# Stepwise substitutions in a minibinder against a DUF3052 family protein

The starting design was a 77-residue minibinder directed at a DUF3052 family protein from Ignavibacteria. Nothing here was made or measured: all structures and effects on binding are predictions.

Starting design: PSPAERRARRRARRRAAFARYFRREMGLPPDVIRAAADYVYPADDENDDYDNDEFMTPDYFRWLYRQNRGLFDALLA

Target, possibly a single domain of the protein: MYSLKQNTLSTTFKSVYGIKVKLINEPMHFRVRLSGIVPGVEFVNTLHRPVDTIFLFVQSKAELVVELPVLSKLVKREGNLVISFPNINSNSITDLNDTVLNELAKESSMKLSEKIILDDAWDSYIFIRHSEE

Structure prediction before any mutation:
């Protein structure tokens, strides 16, 4: 098991251009903030096809169990699924943690790539599709 | 076929799958299905080069319904 990398939103996406992104349950102002980081980002209203990146904000394991099997197939093979849940600073109660998140992602063939810092209220993790031969 | 023709064929195929699901599994009226499909599947997505339809499972259509519940409720009113 290798160490989990930590990066900021800015450093993670600084070299990414013109991608299509779906935001799900995003906190206030997140769309504007991401627009300032990713030049030419296109936000999609619905997922009629897979996109480059999905940002999923969930409050509970129950929500994640429902969303993850579908969303893992709605990110392009070279794309990212960023899953965020509330941390201790958020005033929200959650039954999610790193262990539960990683276990559920493996069930949907998603591989944890890195942890990112969005802000002080969210624990956020980038997943990629697990590559099989 | 041209890139535009490939995109049109893909859109038509995906709309057909959408219609089959909502008619078969949820019994929605055809005019409601057509209106919903027009909203979900834009007429021109010039950057749509994703030819694979493996994402279009029953779970995907249930997800679409939940994500667009306001649309469906308005169309059924």
């Amino acid at each position: 098991m290798y160490s989990l990398k930590q990066n900021t939103l800015s450093t993670t996406f600084k070299s990414v251009y013109g991608i299509k992104v779906k935001l799900i349950n995003e906190p206030m102002h997140f769309r504007v903030r991401l627009s300032g980081i990713v030049p030419g980002v296109e936000f999609v209203n619905t997922l009629h096809r897979p996109v480059d990146t999905i940002f999923l904000f969930v409050q509970s394991k129950a929500e994640l169990v429902v969303e993850l099997p579908v969303l893992s197939k709605l990110v392009k093979r070279e794309g990212n699924l960023v899953i965020s849940f509330p941390n201790i600073n958020s005033n929200s109660i959650t039954d999610l943690n790193d262990t539960v998140l990683n276990e559920l992602a493996k069930e949907s063939s998603m591989k944890l790539s890195e942890k990112i810092i969005l802000d002080d209220a969210w624990d956020s993790y980038i997943f990629i599709r697990h590559s099989e031969e | 076929p041209s890139p535009a023709e490939r995109r049109a064929r893909r859109r038509a195929r995906r709309r057909a799958a959408f219609a089959r699901y909502f008619r078969r599994e949820m019994g929605l009226p055809p005019d409601v299905i057509r209106a919903a499909a027009d909203y979900v599947y834009p007429a021109d997505d010039e950057n749509d080069d994703y030819d694979n339809d493996e994402f279009m499972t029953p779970d995907y259509f249930r997800w679409l319904y939940r994500q667009n519940r306001g649309l469906f409720d308005a169309l059924l009113a």

The binder's long loop between helices 2 and 3 lay along target residues H48, R49 and P50. From this loop, D45 and D48 formed salt bridges to target R49, while F55 rested between the target's loop and its helical residues K73 and L74. On binder helix 3, Y60 hydrogen-bonded to the backbone of target L47, and W63 covered a hydrophobic patch formed by target L47, V70, L71 and L74.

Each step modified the best design so far, called the reference, and was compared with it.

## Step 1: D45I and F55N

Together, D45I and F55N were predicted to weaken binding greatly, and the variant could not be placed reliably on the target. Isoleucine cannot reproduce the salt bridges from binder D45 to target K20 and R49, and asparagine lacks the broad ring of F55. Either loss may have been responsible, and the starting design remained the reference.

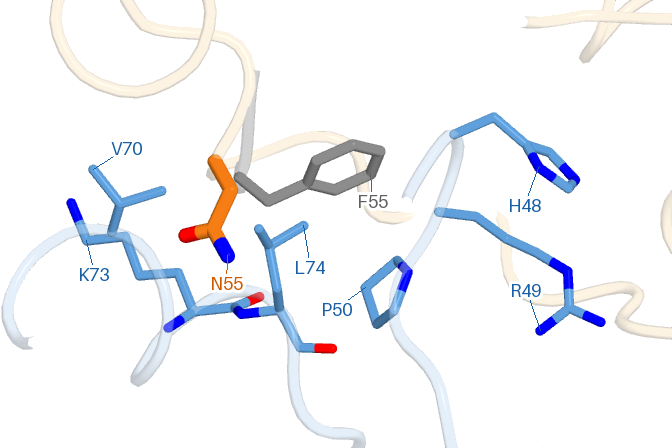
F55N laid onto the reference pose, with the old side chain in gray, the new one in orange and target residues including H48, P50 and L74 in blue. In every panel, a dashed line is a polar contact in that particular model; the text follows the consensus of the predictions, so the two can differ.

## Step 2: Y50E and T57D

Predicted binding fell sharply with Y50E and T57D, and neither was kept. Binder Y50 had rested against target P50 and K76, whereas T57 had only grazed target K73. No dependable pose emerged, but the result suggests that nearby lysines are not reason enough to add acidic side chains.

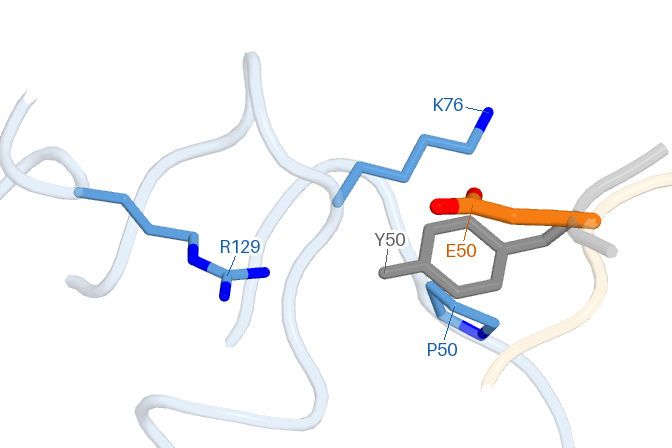
Y50E beside target P50, K76 and R129.

## Step 3: N47D and L71F

N47D with L71F left predicted binding essentially unchanged, so the reference stood. Binder D47 gained a salt bridge to target K20 but also lay near target E42, where repulsion may have offset the attraction. Binder position 71 made no lasting target contact with either side chain.

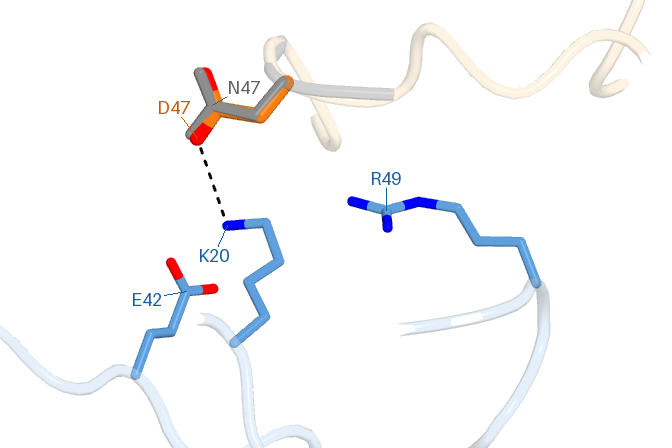
N47D with target K20, E42 and R49.

## Step 4: D49S and E54I

The pair D49S and E54I greatly reduced predicted binding and was dropped. The variant had no reliable pose, although binder D49 had only brushed target K76 and E54 had made no persistent contact. The contacts do not explain this result.

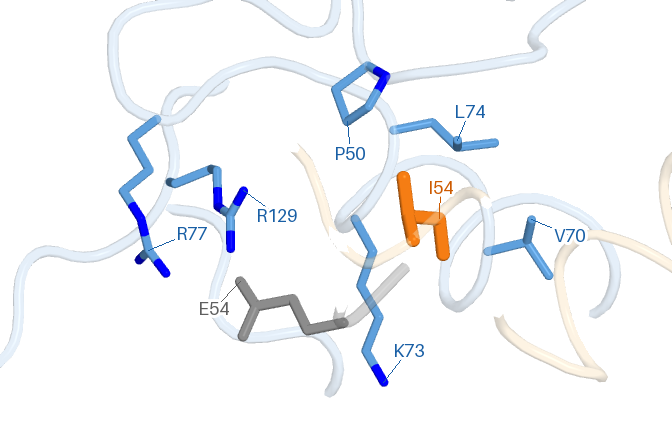
E54I laid onto the reference pose, with target P50, K73, L74 and R77.

## Step 5: V40A and Y50E

V40A combined with Y50E was predicted to weaken binding and was not retained. The smaller A40 hardly reached target H48. Binder E50 still met target P50 but no longer K76, and the salt bridge from binder D48 to target R49 disappeared. Both substitutions may have loosened the hold on the target's loop.

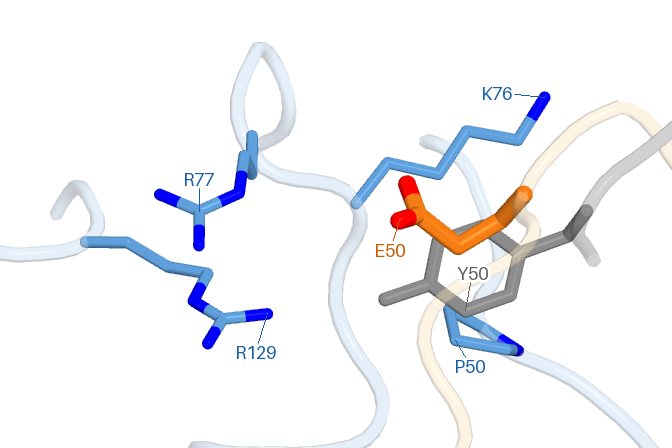
Y50E with target P50, K76, R77 and R129.

## Step 6: N47D and W63L

Predicted binding improved with N47D and W63L, and this variant became the reference. Binder D47 again paired with target K20. L63 kept the tryptophan's contacts with target V70 and L71, while giving up target L47 and the hydrogen bond to target E67.

Meanwhile, binder D59 settled against target V70, and binder R66 formed a salt bridge to target E67. The smaller leucine may have let helix 3 seat more favorably. Since N47D had brought no gain in step 3, W63L was the likelier contributor, though it was never tried alone.

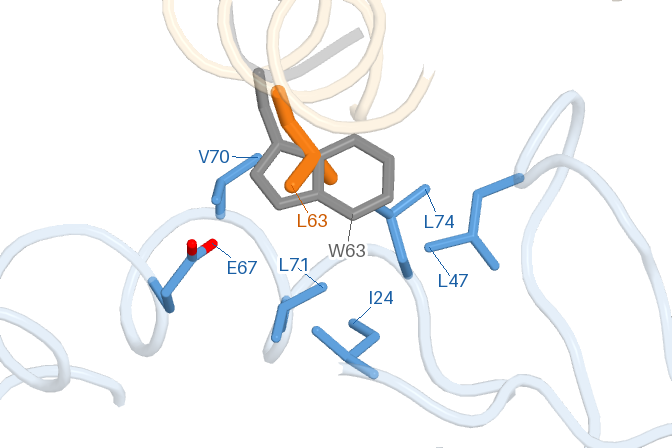
W63L among target L47, E67, V70, L71 and L74.

## Step 7: F55P and L64M

F55P and L64M were predicted to weaken binding severely and were discarded. No trustworthy complex was obtained. Proline removed the ring that had spanned the target's loop and helix, and it also restricts the backbone. That seems a likelier cause than replacing binder L64, which had only skimmed target L47.

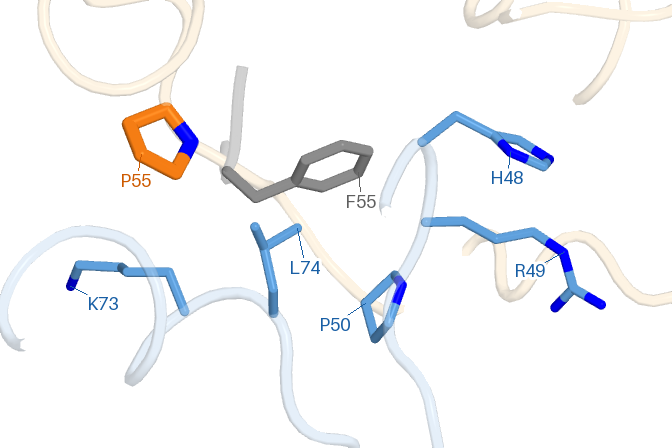
F55P with target H48, R49, P50, K73 and L74.

## Step 8: Y60V and L64E

With Y60V and L64E, predicted binding was reduced, leaving the reference in place. Binder V60 made nonpolar contact with target V70 and L74 but lost the tyrosine's hydrogen bond to the backbone of target L47. Binder E64 bonded to that backbone instead, while L63 lost contact with target L71. Restoring a hydrogen bond from another position apparently did not restore the overall fit.

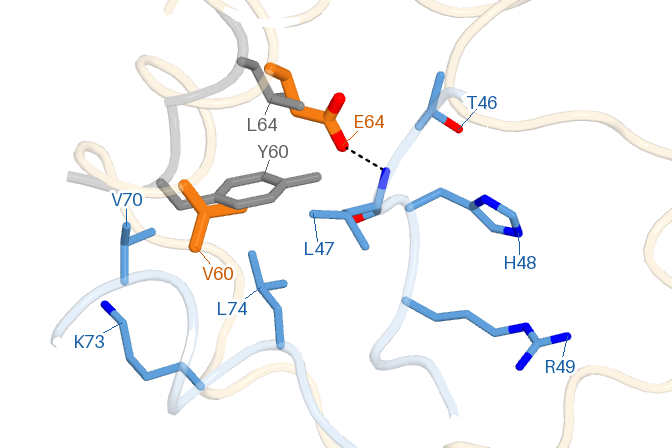
Y60V and L64E with target T46, L47, V70 and L74.

## Step 9: R14K and R66E

A large drop in predicted binding followed R14K and R66E, so neither was carried forward. The charge reversal at binder position 66 turned a salt bridge with target E67 into a meeting of like charges, a plausible penalty. Binder Y39 and V40 also lost target T46, and P42 lost target H48. Binder R14 had made only glancing contact, but its replacement could have contributed.

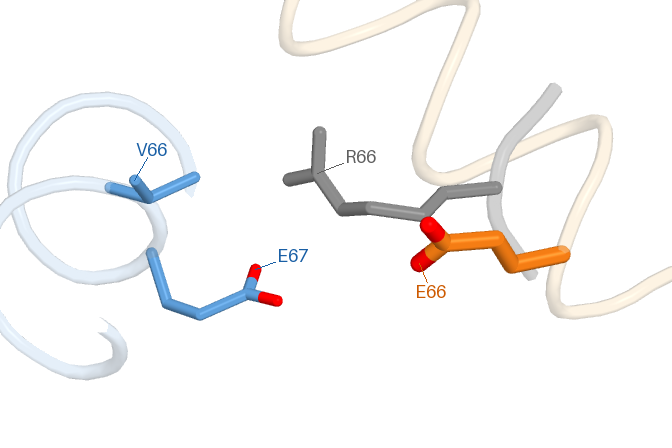
R66E beside target V66 and E67.

## Step 10: Y50N and Q67A

Y50N and Q67A reduced predicted binding steeply and were set aside. The variant's placement was too uncertain to interpret. Binder Y50 had lain against target P50, whereas Q67 had scarcely reached target K22 and I24. Aromatic rings pair well with proline, so losing the tyrosine is the more natural explanation.

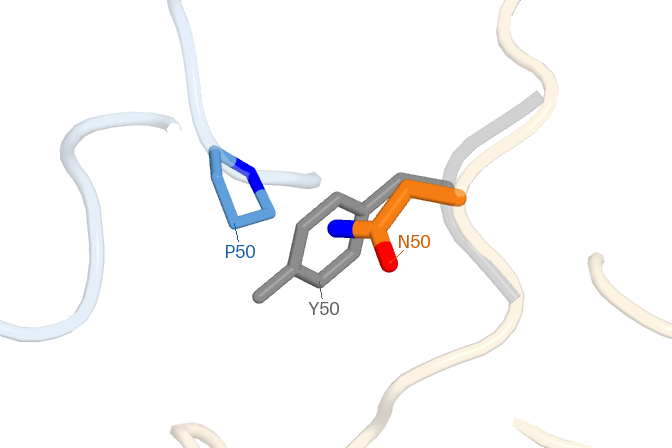
Y50N laid onto the reference pose beside target P50.

## Step 11: F18L and L63W

F18L and the reversion L63W were predicted to weaken binding, and the reference was retained. Tryptophan recovered its contact with target L47 and its hydrogen bond to target E67, but binder D59 lost target V70. This supported leucine as the better fit despite its smaller footprint, although F18L, which had no stable target contact, might have affected the binder's fold.

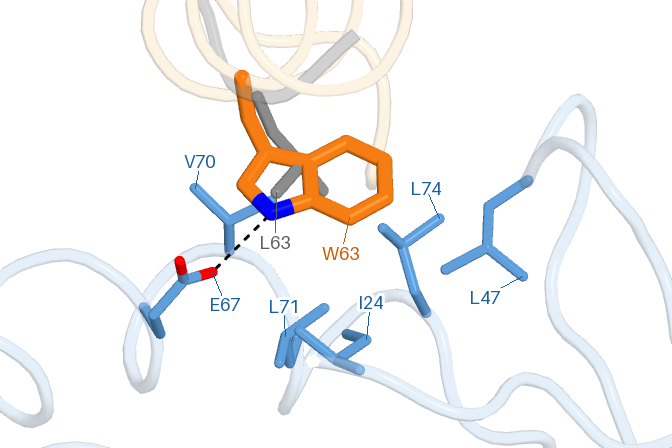
L63W among target L47, E67, V70 and L71.

## Step 12: Y50D and F55Y

Predicted binding declined with Y50D and F55Y, and the pair was not adopted. Binder Y55 kept most of the phenylalanine's contacts and added a hydrogen bond to the backbone of target H48. However, binder D50 let go of target P50, D48 lost its salt bridge to target R49, and L63 lost target L71. These losses seem to have outweighed the new bond.

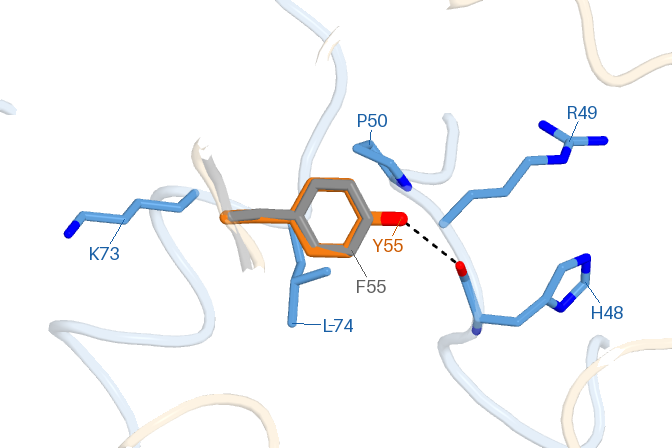
F55Y with target H48, R49, P50, K73 and L74.

## Step 13: D45S and F55Q

D45S plus F55Q was predicted to weaken binding greatly and went no further. Binder S45 lost the aspartate's hydrogen bond to target H48 and its salt bridge to target R49, while Q55 only brushed the surface that the ring had covered. Neighboring binder residues shifted to new contacts, which apparently could not compensate.

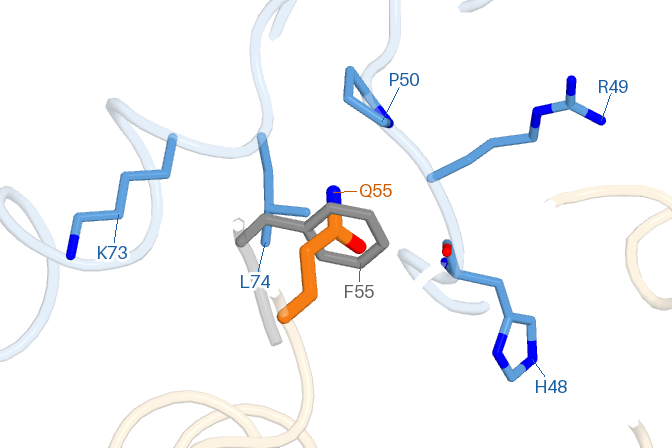
F55Q beside target H48, R49, P50 and L74.

## Step 14: R14K and R66M

Predicted binding was far lower with R14K and R66M, so the reference stayed. No reliable pose was found. Methionine cannot form a salt bridge to target E67, so losing that bridge could explain both this result and step 9, even without repulsion. Both variants also carried R14K, however, which remained an alternative cause.

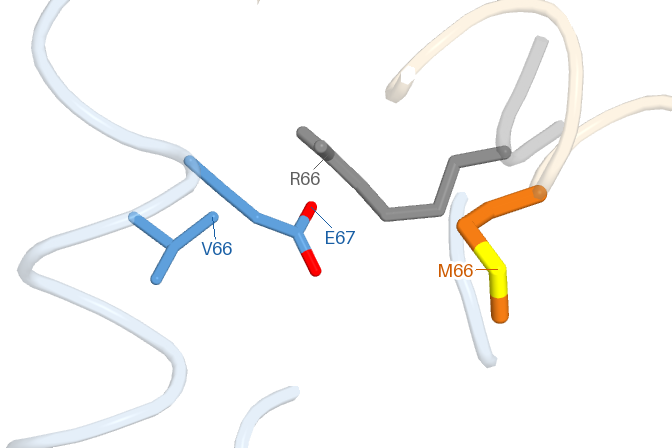
R66M beside target V66 and E67.

## Step 15: Y41F and F55Y

Y41F and F55Y were predicted to strengthen binding, and both entered the reference. Binder F41 stayed against target H48. Y55 preserved the phenylalanine's contacts and hydrogen-bonded to the H48 backbone, as binder Y60 now did too, while binder D45 also nestled against that histidine.

Tyrosine plausibly suited position 55 by adding a hydroxyl without sacrificing the ring. In hindsight, Y50D was the likelier liability in step 12, although the gain here cannot be assigned to F55Y alone.

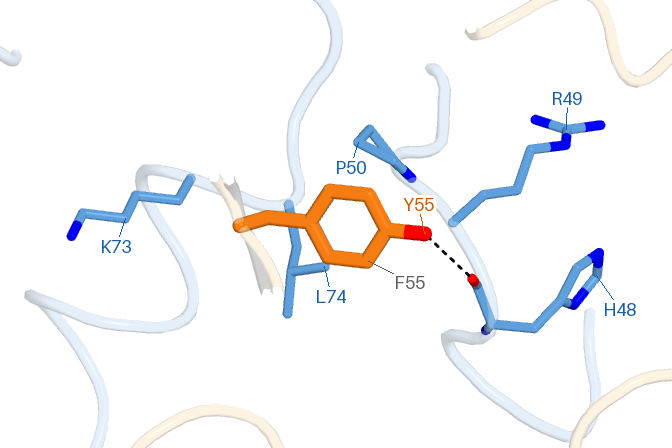
F55Y among target H48, R49, P50, K73 and L74.

## Step 16: V40S and N68I

V40S and N68I reduced predicted binding and were not kept. Binder position 40 retained its backbone hydrogen bond to target T46, and position 68 still only grazed that threonine. The hydrogen bond from binder Y60 to the backbone of target H48 was lost, suggesting an indirect effect that the local contacts do not explain.

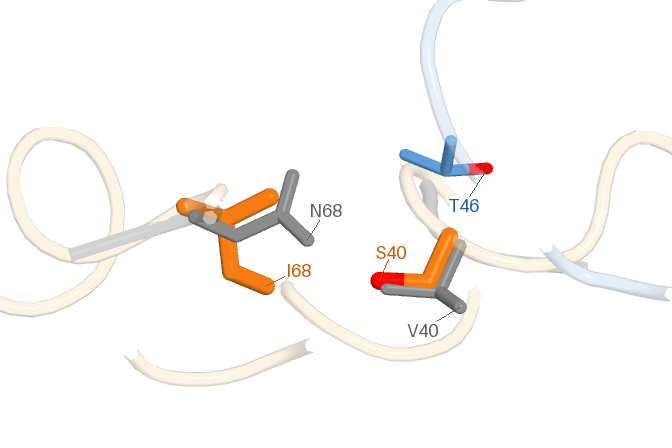
V40S and N68I beside target T46.

## The resulting design

The best design came from step 15. It carried Y41F, N47D, F55Y and W63L, and its predicted binding was improved over the start.

Final design: PSPAERRARRRARRRAAFARYFRREMGLPPDVIRAAADYVFPADDEDDDYDNDEYMTPDYFRLLYRQNRGLFDALLA

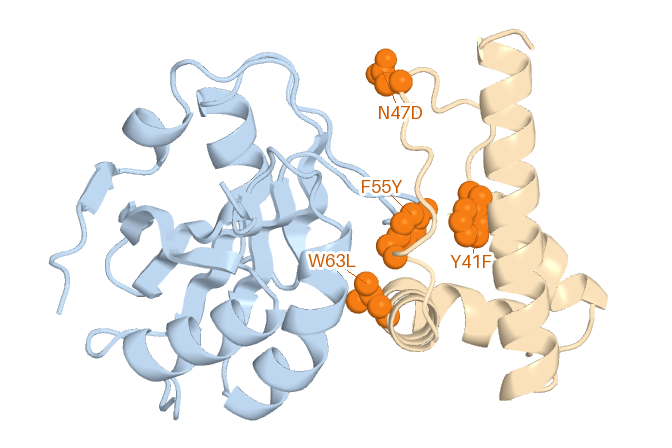
The final complex, with the target in pale blue, the binder in pale orange and the side chains changed by Y41F, N47D, F55Y and W63L as orange spheres.

## What the predictions favor for this target

The predictions favor aromatic side chains around the target's loop from T46 to P50. On the binder, these are F41 against target H48, Y50 against target P50, and Y55 and Y60, which combine hydrogen bonds to the loop's backbone with contact to target L74. Acidic binder residues 45 and 48 complement target R49, while D47 pairs with target K20 without a demonstrated benefit of its own. Along the target's helix, the favored arrangement is leucine rather than tryptophan at binder position 63, against target V70 and L71, with arginine at 66 opposite target E67.

The predictions argue against removing the rings at binder positions 50, 55 and 60, shrinking V40, or giving up the charges at 45 and 66. Because the substitutions came in pairs, these preferences are inferences. Even binder residues with little target contact, such as R14, D49 and E54, should not be assumed free to change.